A binder for this site on endolysin has to grip a largely helical surface where small and aliphatic side chains lie among glycines and charged groups. The problem is to cover nonpolar surface while leaving the nearby backbone and charges with suitable partners. All structures and binding effects described here are computed, and none has been measured.

Target sequence: MARIDIASAGGRNRVAFLDTIAVSEIGGTLLAKSDDGYNVLVGSTPARPLLFTSYAAHPNVLNRQISVPSTAAGRYQILARWWRIYQAQMKLPDFGPVSQDRYALRQLREHGALPLIDAGRFCEAVAKVSNVWASLPGAGYGQHENKMEHLLATYVLAGGEVTA

Starting minibinder, 79 residues: QTLPELRIDPGATAAENVIAIAYALHAEDRALGGTGELLEASRRALRQLLADLARIHPEPEDREFVESAIARIRQKYLR

Mutations are always in the binder. Each candidate is made from, and compared with, the parent, meaning the best design so far.

## Candidate 1: position 22

Alanine 22 to glutamine is predicted to be strongly deleterious. In the parent, this helix 1 alanine just grazes target Ala153. The mutant cannot be placed reliably on the target, which suggests there is too little room for a longer side chain.

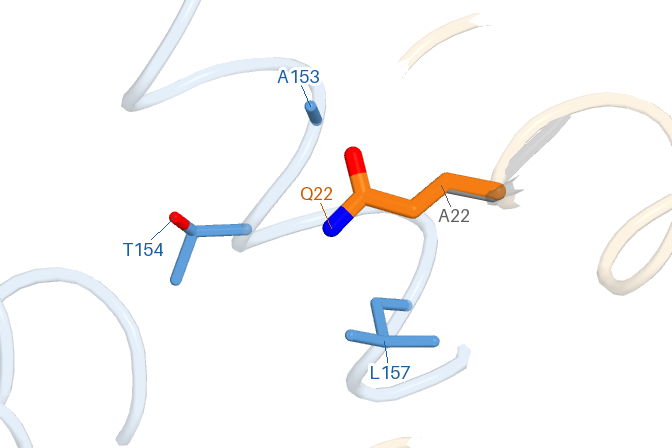
Alanine 22 to glutamine, overlaid on the parent's pose, with the old side chain gray, the new one orange, and target Ala153, Thr154 and Leu157 blue. Throughout, dashed lines are the polar contacts of just the one model drawn; the text counts only contacts that most of the models share.

## Candidate 2: position 20

Alanine 20 to arginine scores above the parent and is carried forward. Neither residue keeps a contact with the target from this helix 1 position. Binder Tyr23 gains packing against target Leu152, but the contacts offer no direct explanation of arginine's effect.

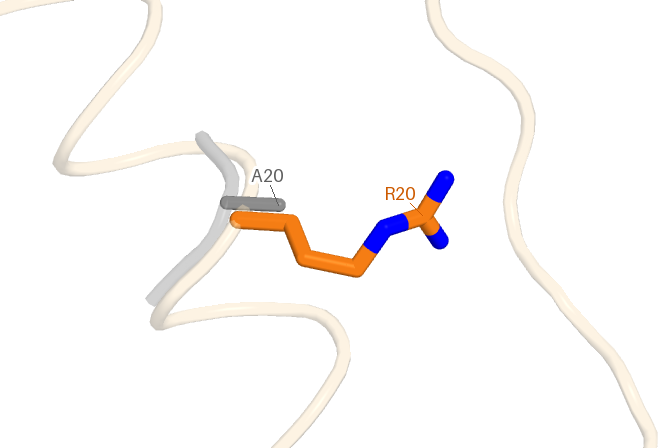
Alanine 20 to arginine, with no target residue near enough to draw.

## Candidate 3: position 22

Alanine 22 to tryptophan gives a large predicted loss. The parent's alanine now rests against target Leu157, whereas the mutant finds no dependable binding mode. Since polar glutamine and aromatic tryptophan fare alike, size is the likely problem.

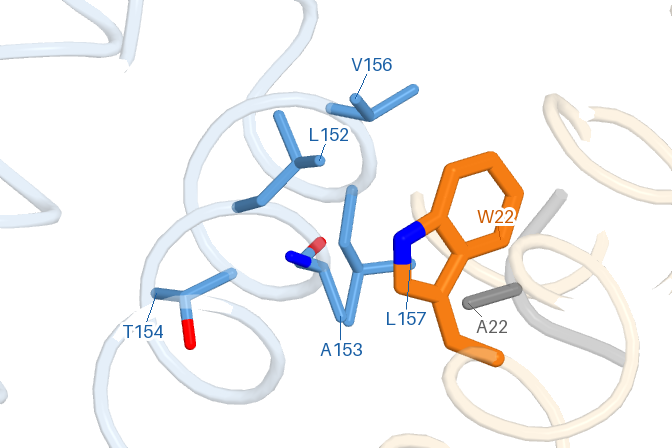
Alanine 22 to tryptophan, beside target Ala153, Val156 and Leu157.

## Candidate 4: position 26

Histidine 26 to asparagine is predicted to be neutral, and the parent stays. Both residues lie against target Val156 from helix 1, and asparagine also hydrogen bonds to the backbone of target Val156 and Gly160. Such bonds may only repay the cost of displacing water.

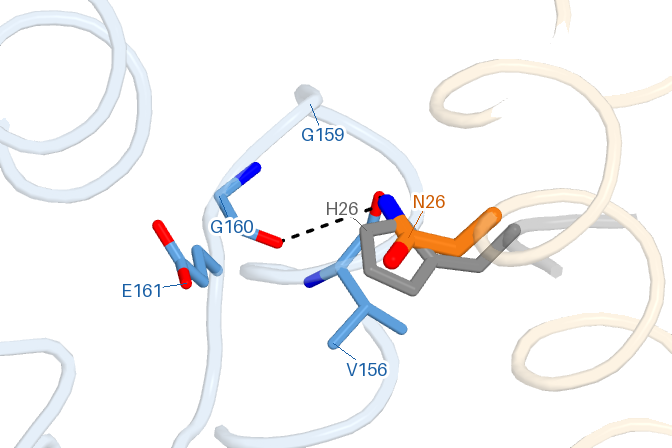
Histidine 26 to asparagine, beside target Val156, Gly159, Gly160 and Glu161.

## Candidate 5: positions 22, 23, 64 and 73

Alanine 22 to serine, tyrosine 23 to serine, glutamate 64 to aspartate and isoleucine 73 to valine together score far below the parent. Binder Ser23 loses the ring's packing against target Leu152 and Val156, and the salt bridge from binder Arg30 to target Glu161 disappears. Binder Ser22 and Val73 still reach target Leu157, while Asp64 adds hydrogen bonds to target Thr29. New polar contacts apparently cannot offset the losses, though no single mutation can be blamed.

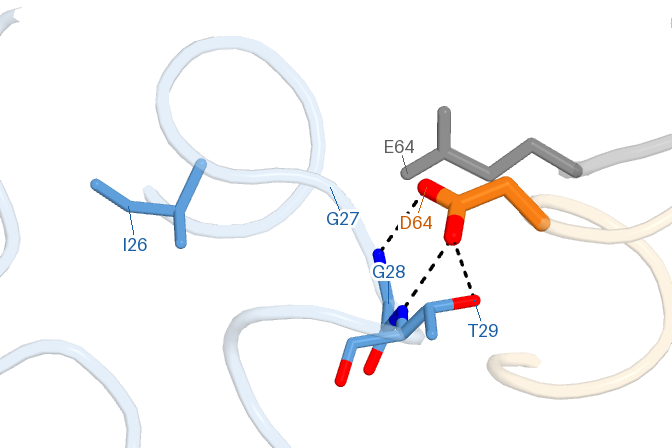
Glutamate 64 to aspartate, beside target Gly27, Gly28 and Thr29.

## Candidate 6: position 72

Arginine 72 to methionine is predicted to be beneficial, making this the new parent. On helix 3, arginine hydrogen bonds to the backbone of target Thr154. Methionine instead nestles against target Thr154, Leu157 and Ala158, a mostly nonpolar patch that probably suits a flexible, uncharged side chain. Meanwhile, the hydrogen bond to target Gly28 passes from binder Glu64 to Ser68.

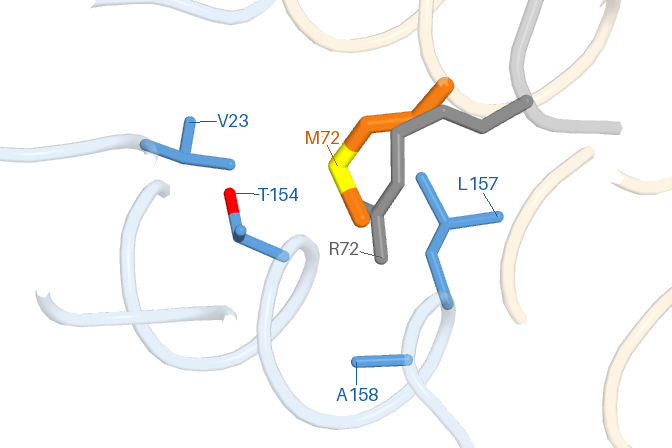
Arginine 72 to methionine, among target Val23, Thr154, Leu157 and Ala158.

## Candidate 7: positions 2, 26, 68 and 75

Threonine 2 to serine, histidine 26 to asparagine, serine 68 to aspartate and glutamine 75 to arginine score level with the parent and are not kept. Binder Arg75 turns a hydrogen bond with target Asp36 into a salt bridge, and Asp68 retains the bond to target Gly28. Binder Asn26 lacks histidine's bond to target Glu161, while loop position 2 makes no lasting contact. Gains and losses may cancel.

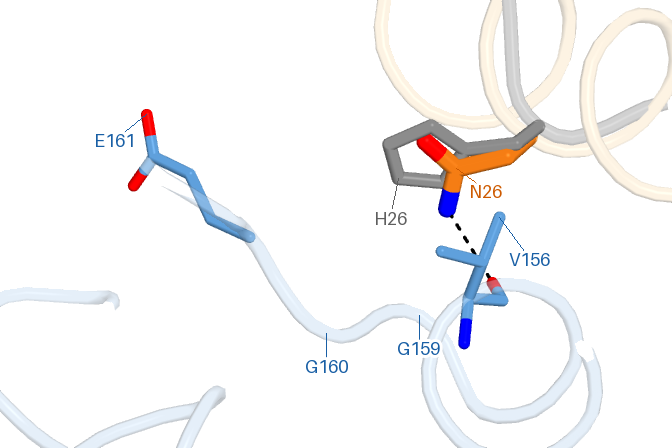
Histidine 26 to asparagine, near target Val156 and Glu161.

## Candidate 8: position 76

Lysine 76 to methionine brings no clear predicted change, so lysine stays. Its hydrogen bond to the backbone of target Leu157 gives way to packing against target Met1, Leu157 and Ala158. Binder Tyr77 takes up a bond to that backbone, perhaps evening the trade on helix 3.

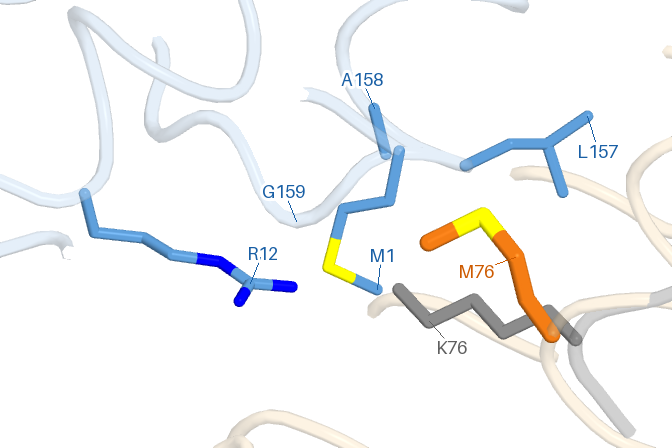
Lysine 76 to methionine, near target Met1, Arg12, Leu157 and Ala158.

## Candidate 9: positions 23, 64, 67 and 69

Combining tyrosine 23 to methionine, glutamate 64 to glutamine, glutamate 67 to leucine and alanine 69 to glutamate produces a large predicted loss. Binder Met23 still covers target Val156, and positions 64 and 67 remain marginal. Glu69 hydrogen bonds to target Thr154, but binder Phe65 loses contact with target Ala153. A larger, charged residue at 69 may crowd the interface, although its effect is not isolated.

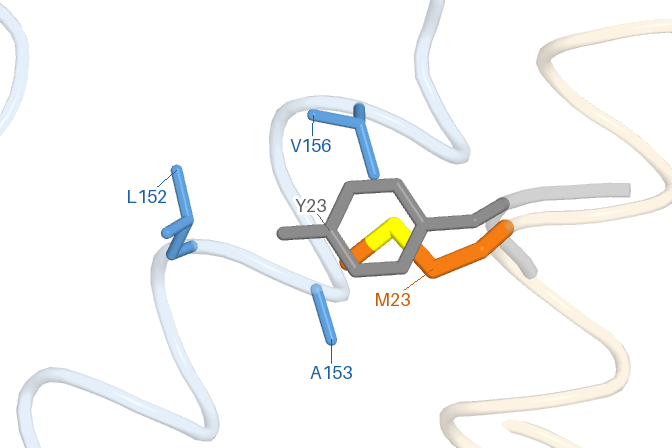
Tyrosine 23 to methionine, beside target Leu152, Ala153 and Val156.

## Candidate 10: positions 62, 65, 69 and 76

Aspartate 62 to asparagine, phenylalanine 65 to leucine, alanine 69 to valine and lysine 76 to arginine are jointly predicted to be strongly deleterious. Asn62 forfeits the salt bridge to target Lys147, Leu65 reaches target His150 but not Ala153, and Arg76 lacks the backbone bond to target Leu157. Val69 presses against that leucine. The binder shifts, and its Ile19, His26 and Arg30 lose packing, so changes on helix 3 seem to unseat helix 1 too.

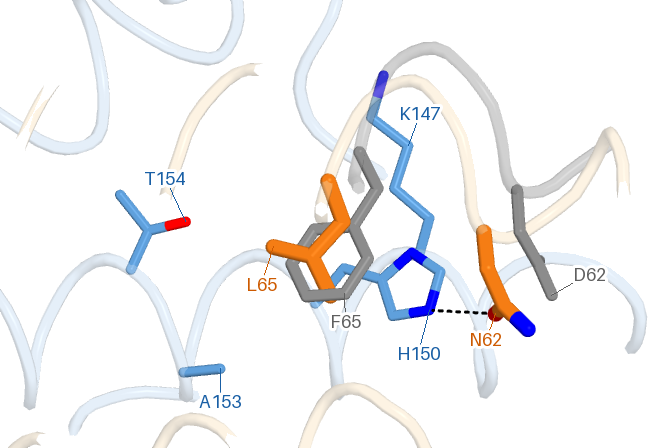
Phenylalanine 65 to leucine and aspartate 62 to asparagine, near target Lys147, His150 and Ala153.

## Candidate 11: position 75

Glutamine 75 to alanine scores about the same as the parent and is not adopted. The hydrogen bond to target Asp36 vanishes without replacement, suggesting that it contributes little.

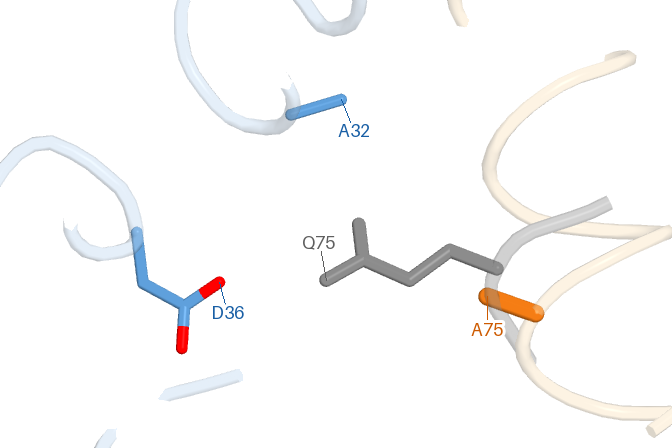
Glutamine 75 to alanine, near target Ala32 and Asp36.

## Candidate 12: position 68

Serine 68 to glutamate scores below the parent. Glutamate keeps the bond from helix 3 to target Gly28, but binder His26 and Lys76 lose theirs to the backbone of target Val156 and Leu157, respectively. Because aspartate is tolerated within candidate 7, length seems a likelier cause than charge.

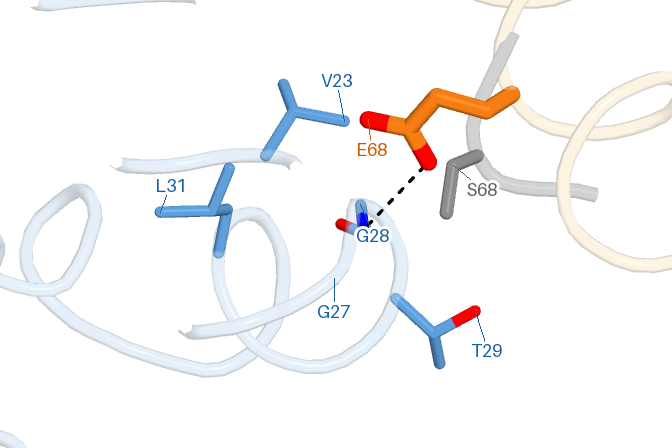
Serine 68 to glutamate, beside target Gly27, Gly28 and Thr29.

## Candidate 13: position 19

Isoleucine 19 to alanine is a predicted loss. Isoleucine on helix 1 leans against target Glu149, while alanine only brushes target Ala153. Glutamate has a hydrocarbon stem, and the larger side chain probably helps by covering it.

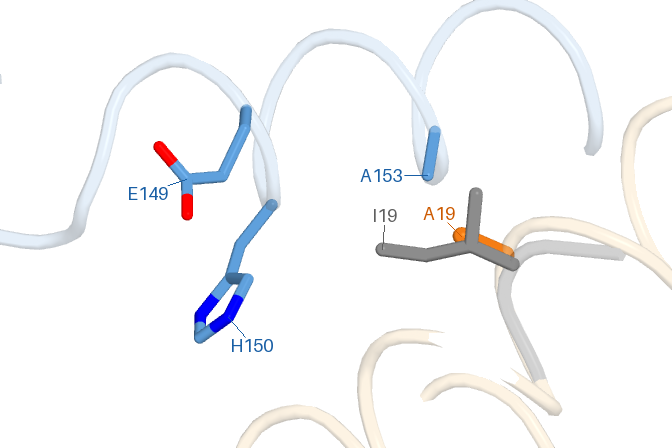
Isoleucine 19 to alanine, near target Glu149, His150 and Ala153.

## Candidate 14: position 77

Tyrosine 77 to methionine is predicted to be neutral, leaving the parent in place. Tyrosine only skims target Leu157, and methionine makes no lasting contact, so there seems little to lose here. Elsewhere, binder Lys76 gains packing against that leucine as His26 loses its bond to target Val156.

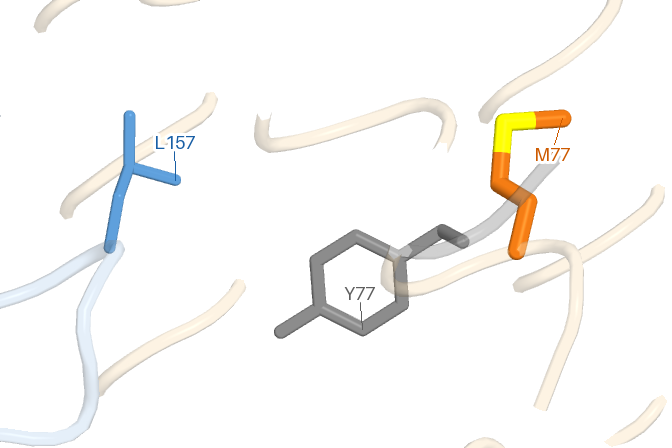
Tyrosine 77 to methionine, near target Leu157.

## Candidate 15: position 62

With aspartate 62 to glutamate, the candidate scores on a par with the parent, which is retained. Packing from helix 3 against target His150 persists, but the salt bridge to target Lys147 goes, implying that this ion pair is dispensable.

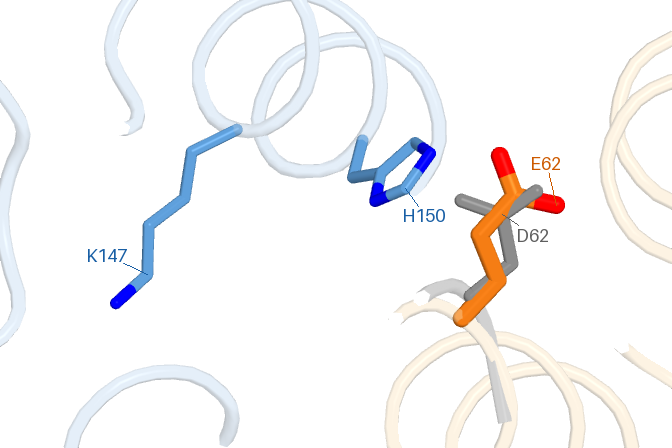
Aspartate 62 to glutamate, near target Lys147 and His150.

## Candidate 16: positions 26, 56, 71 and 76

Histidine 26 to asparagine, isoleucine 56 to threonine, alanine 71 to histidine and lysine 76 to arginine yield a predicted gain, and all are carried forward. Asn26 hydrogen bonds to the backbone of target Val156 and Gly160. His71 extends helix 3 packing from target Gly28 to Ala32. Arg76 lies against target Ala158, though close to the like charge of target Arg12, and loop residue Thr56 has no stable contact. Asn26 alone is neutral in an earlier parent, so the added packing may matter, but the credit cannot be divided.

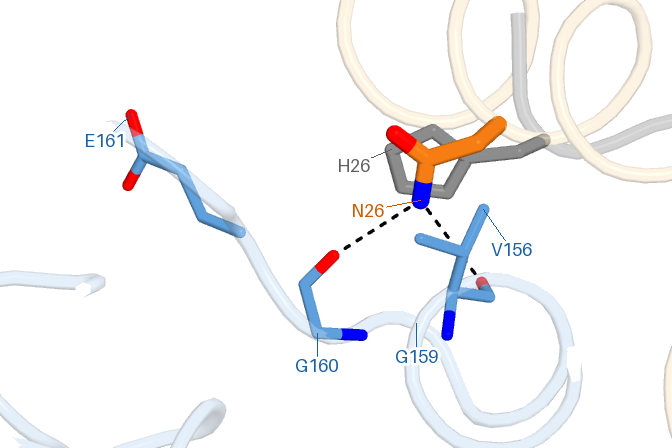
Histidine 26 to asparagine, with target Val156, Gly159, Gly160 and Glu161.

## Candidate 17: positions 22, 26, 65 and 77

Alanine 22 to tyrosine, asparagine 26 to glutamate, phenylalanine 65 to leucine and tyrosine 77 to glutamine score far below the parent. Tyr22 meets target Val156 and Leu157, but Glu26 loses the backbone bonds and Leu65 again misses target Ala153. The binder moves, and its Ile19, His71 and Met72 lose packing. Bulk at 22 is a plausible contributor, given candidates 1 and 3.

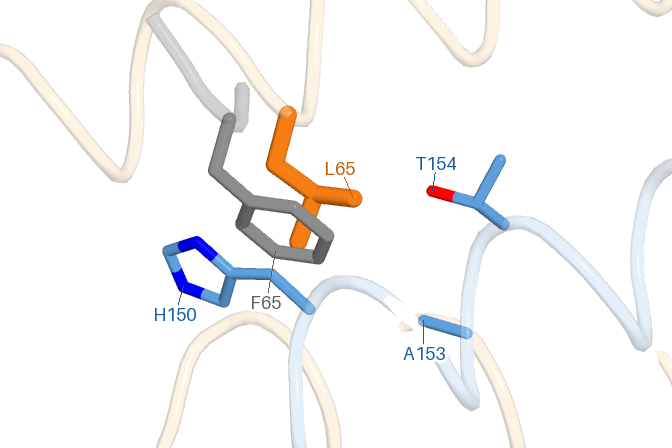
Phenylalanine 65 to leucine, near target His150, Ala153 and Thr154.

## The resulting design

Candidate 16 is the best overall and scores far above the start. It carries Arg20, Asn26, Thr56, His71, Met72 and Arg76.

Final sequence: QTLPELRIDPGATAAENVIRIAYALNAEDRALGGTGELLEASRRALRQLLADLARTHPEPEDREFVESAIHMIRQRYLR

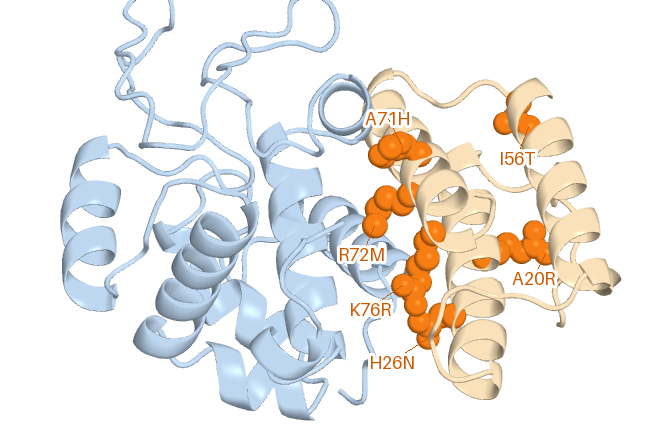
The final complex, with the target pale blue, the binder pale orange and side chains that differ from the start as orange spheres.

## What the target wants

The predictions favor close nonpolar packing from binder helices 1 and 3 along target Glu149 to Ala158. Single mutations give the clearest support for a tiny alanine at 22, a larger hydrophobic residue at 19 and methionine over arginine at 72. Arginine at 20 is also favored, for unclear reasons.

Binder Tyr23, Phe65 and Ile73 complete the modelled core, with His71 and Arg76 alongside, though their individual contributions are not isolated. Compact polar residues at 26 and 68 suit the target backbone around Val156 and Gly28, whereas the bonds to target Asp36 and Lys147 appear optional.

The predictions argue against bulk at 22, trimming 19 to alanine and glutamate at 68. Less certainly, because the evidence comes from combinations, they also disfavor enlarging Ala69 or removing the aromatic rings at 23 and 65.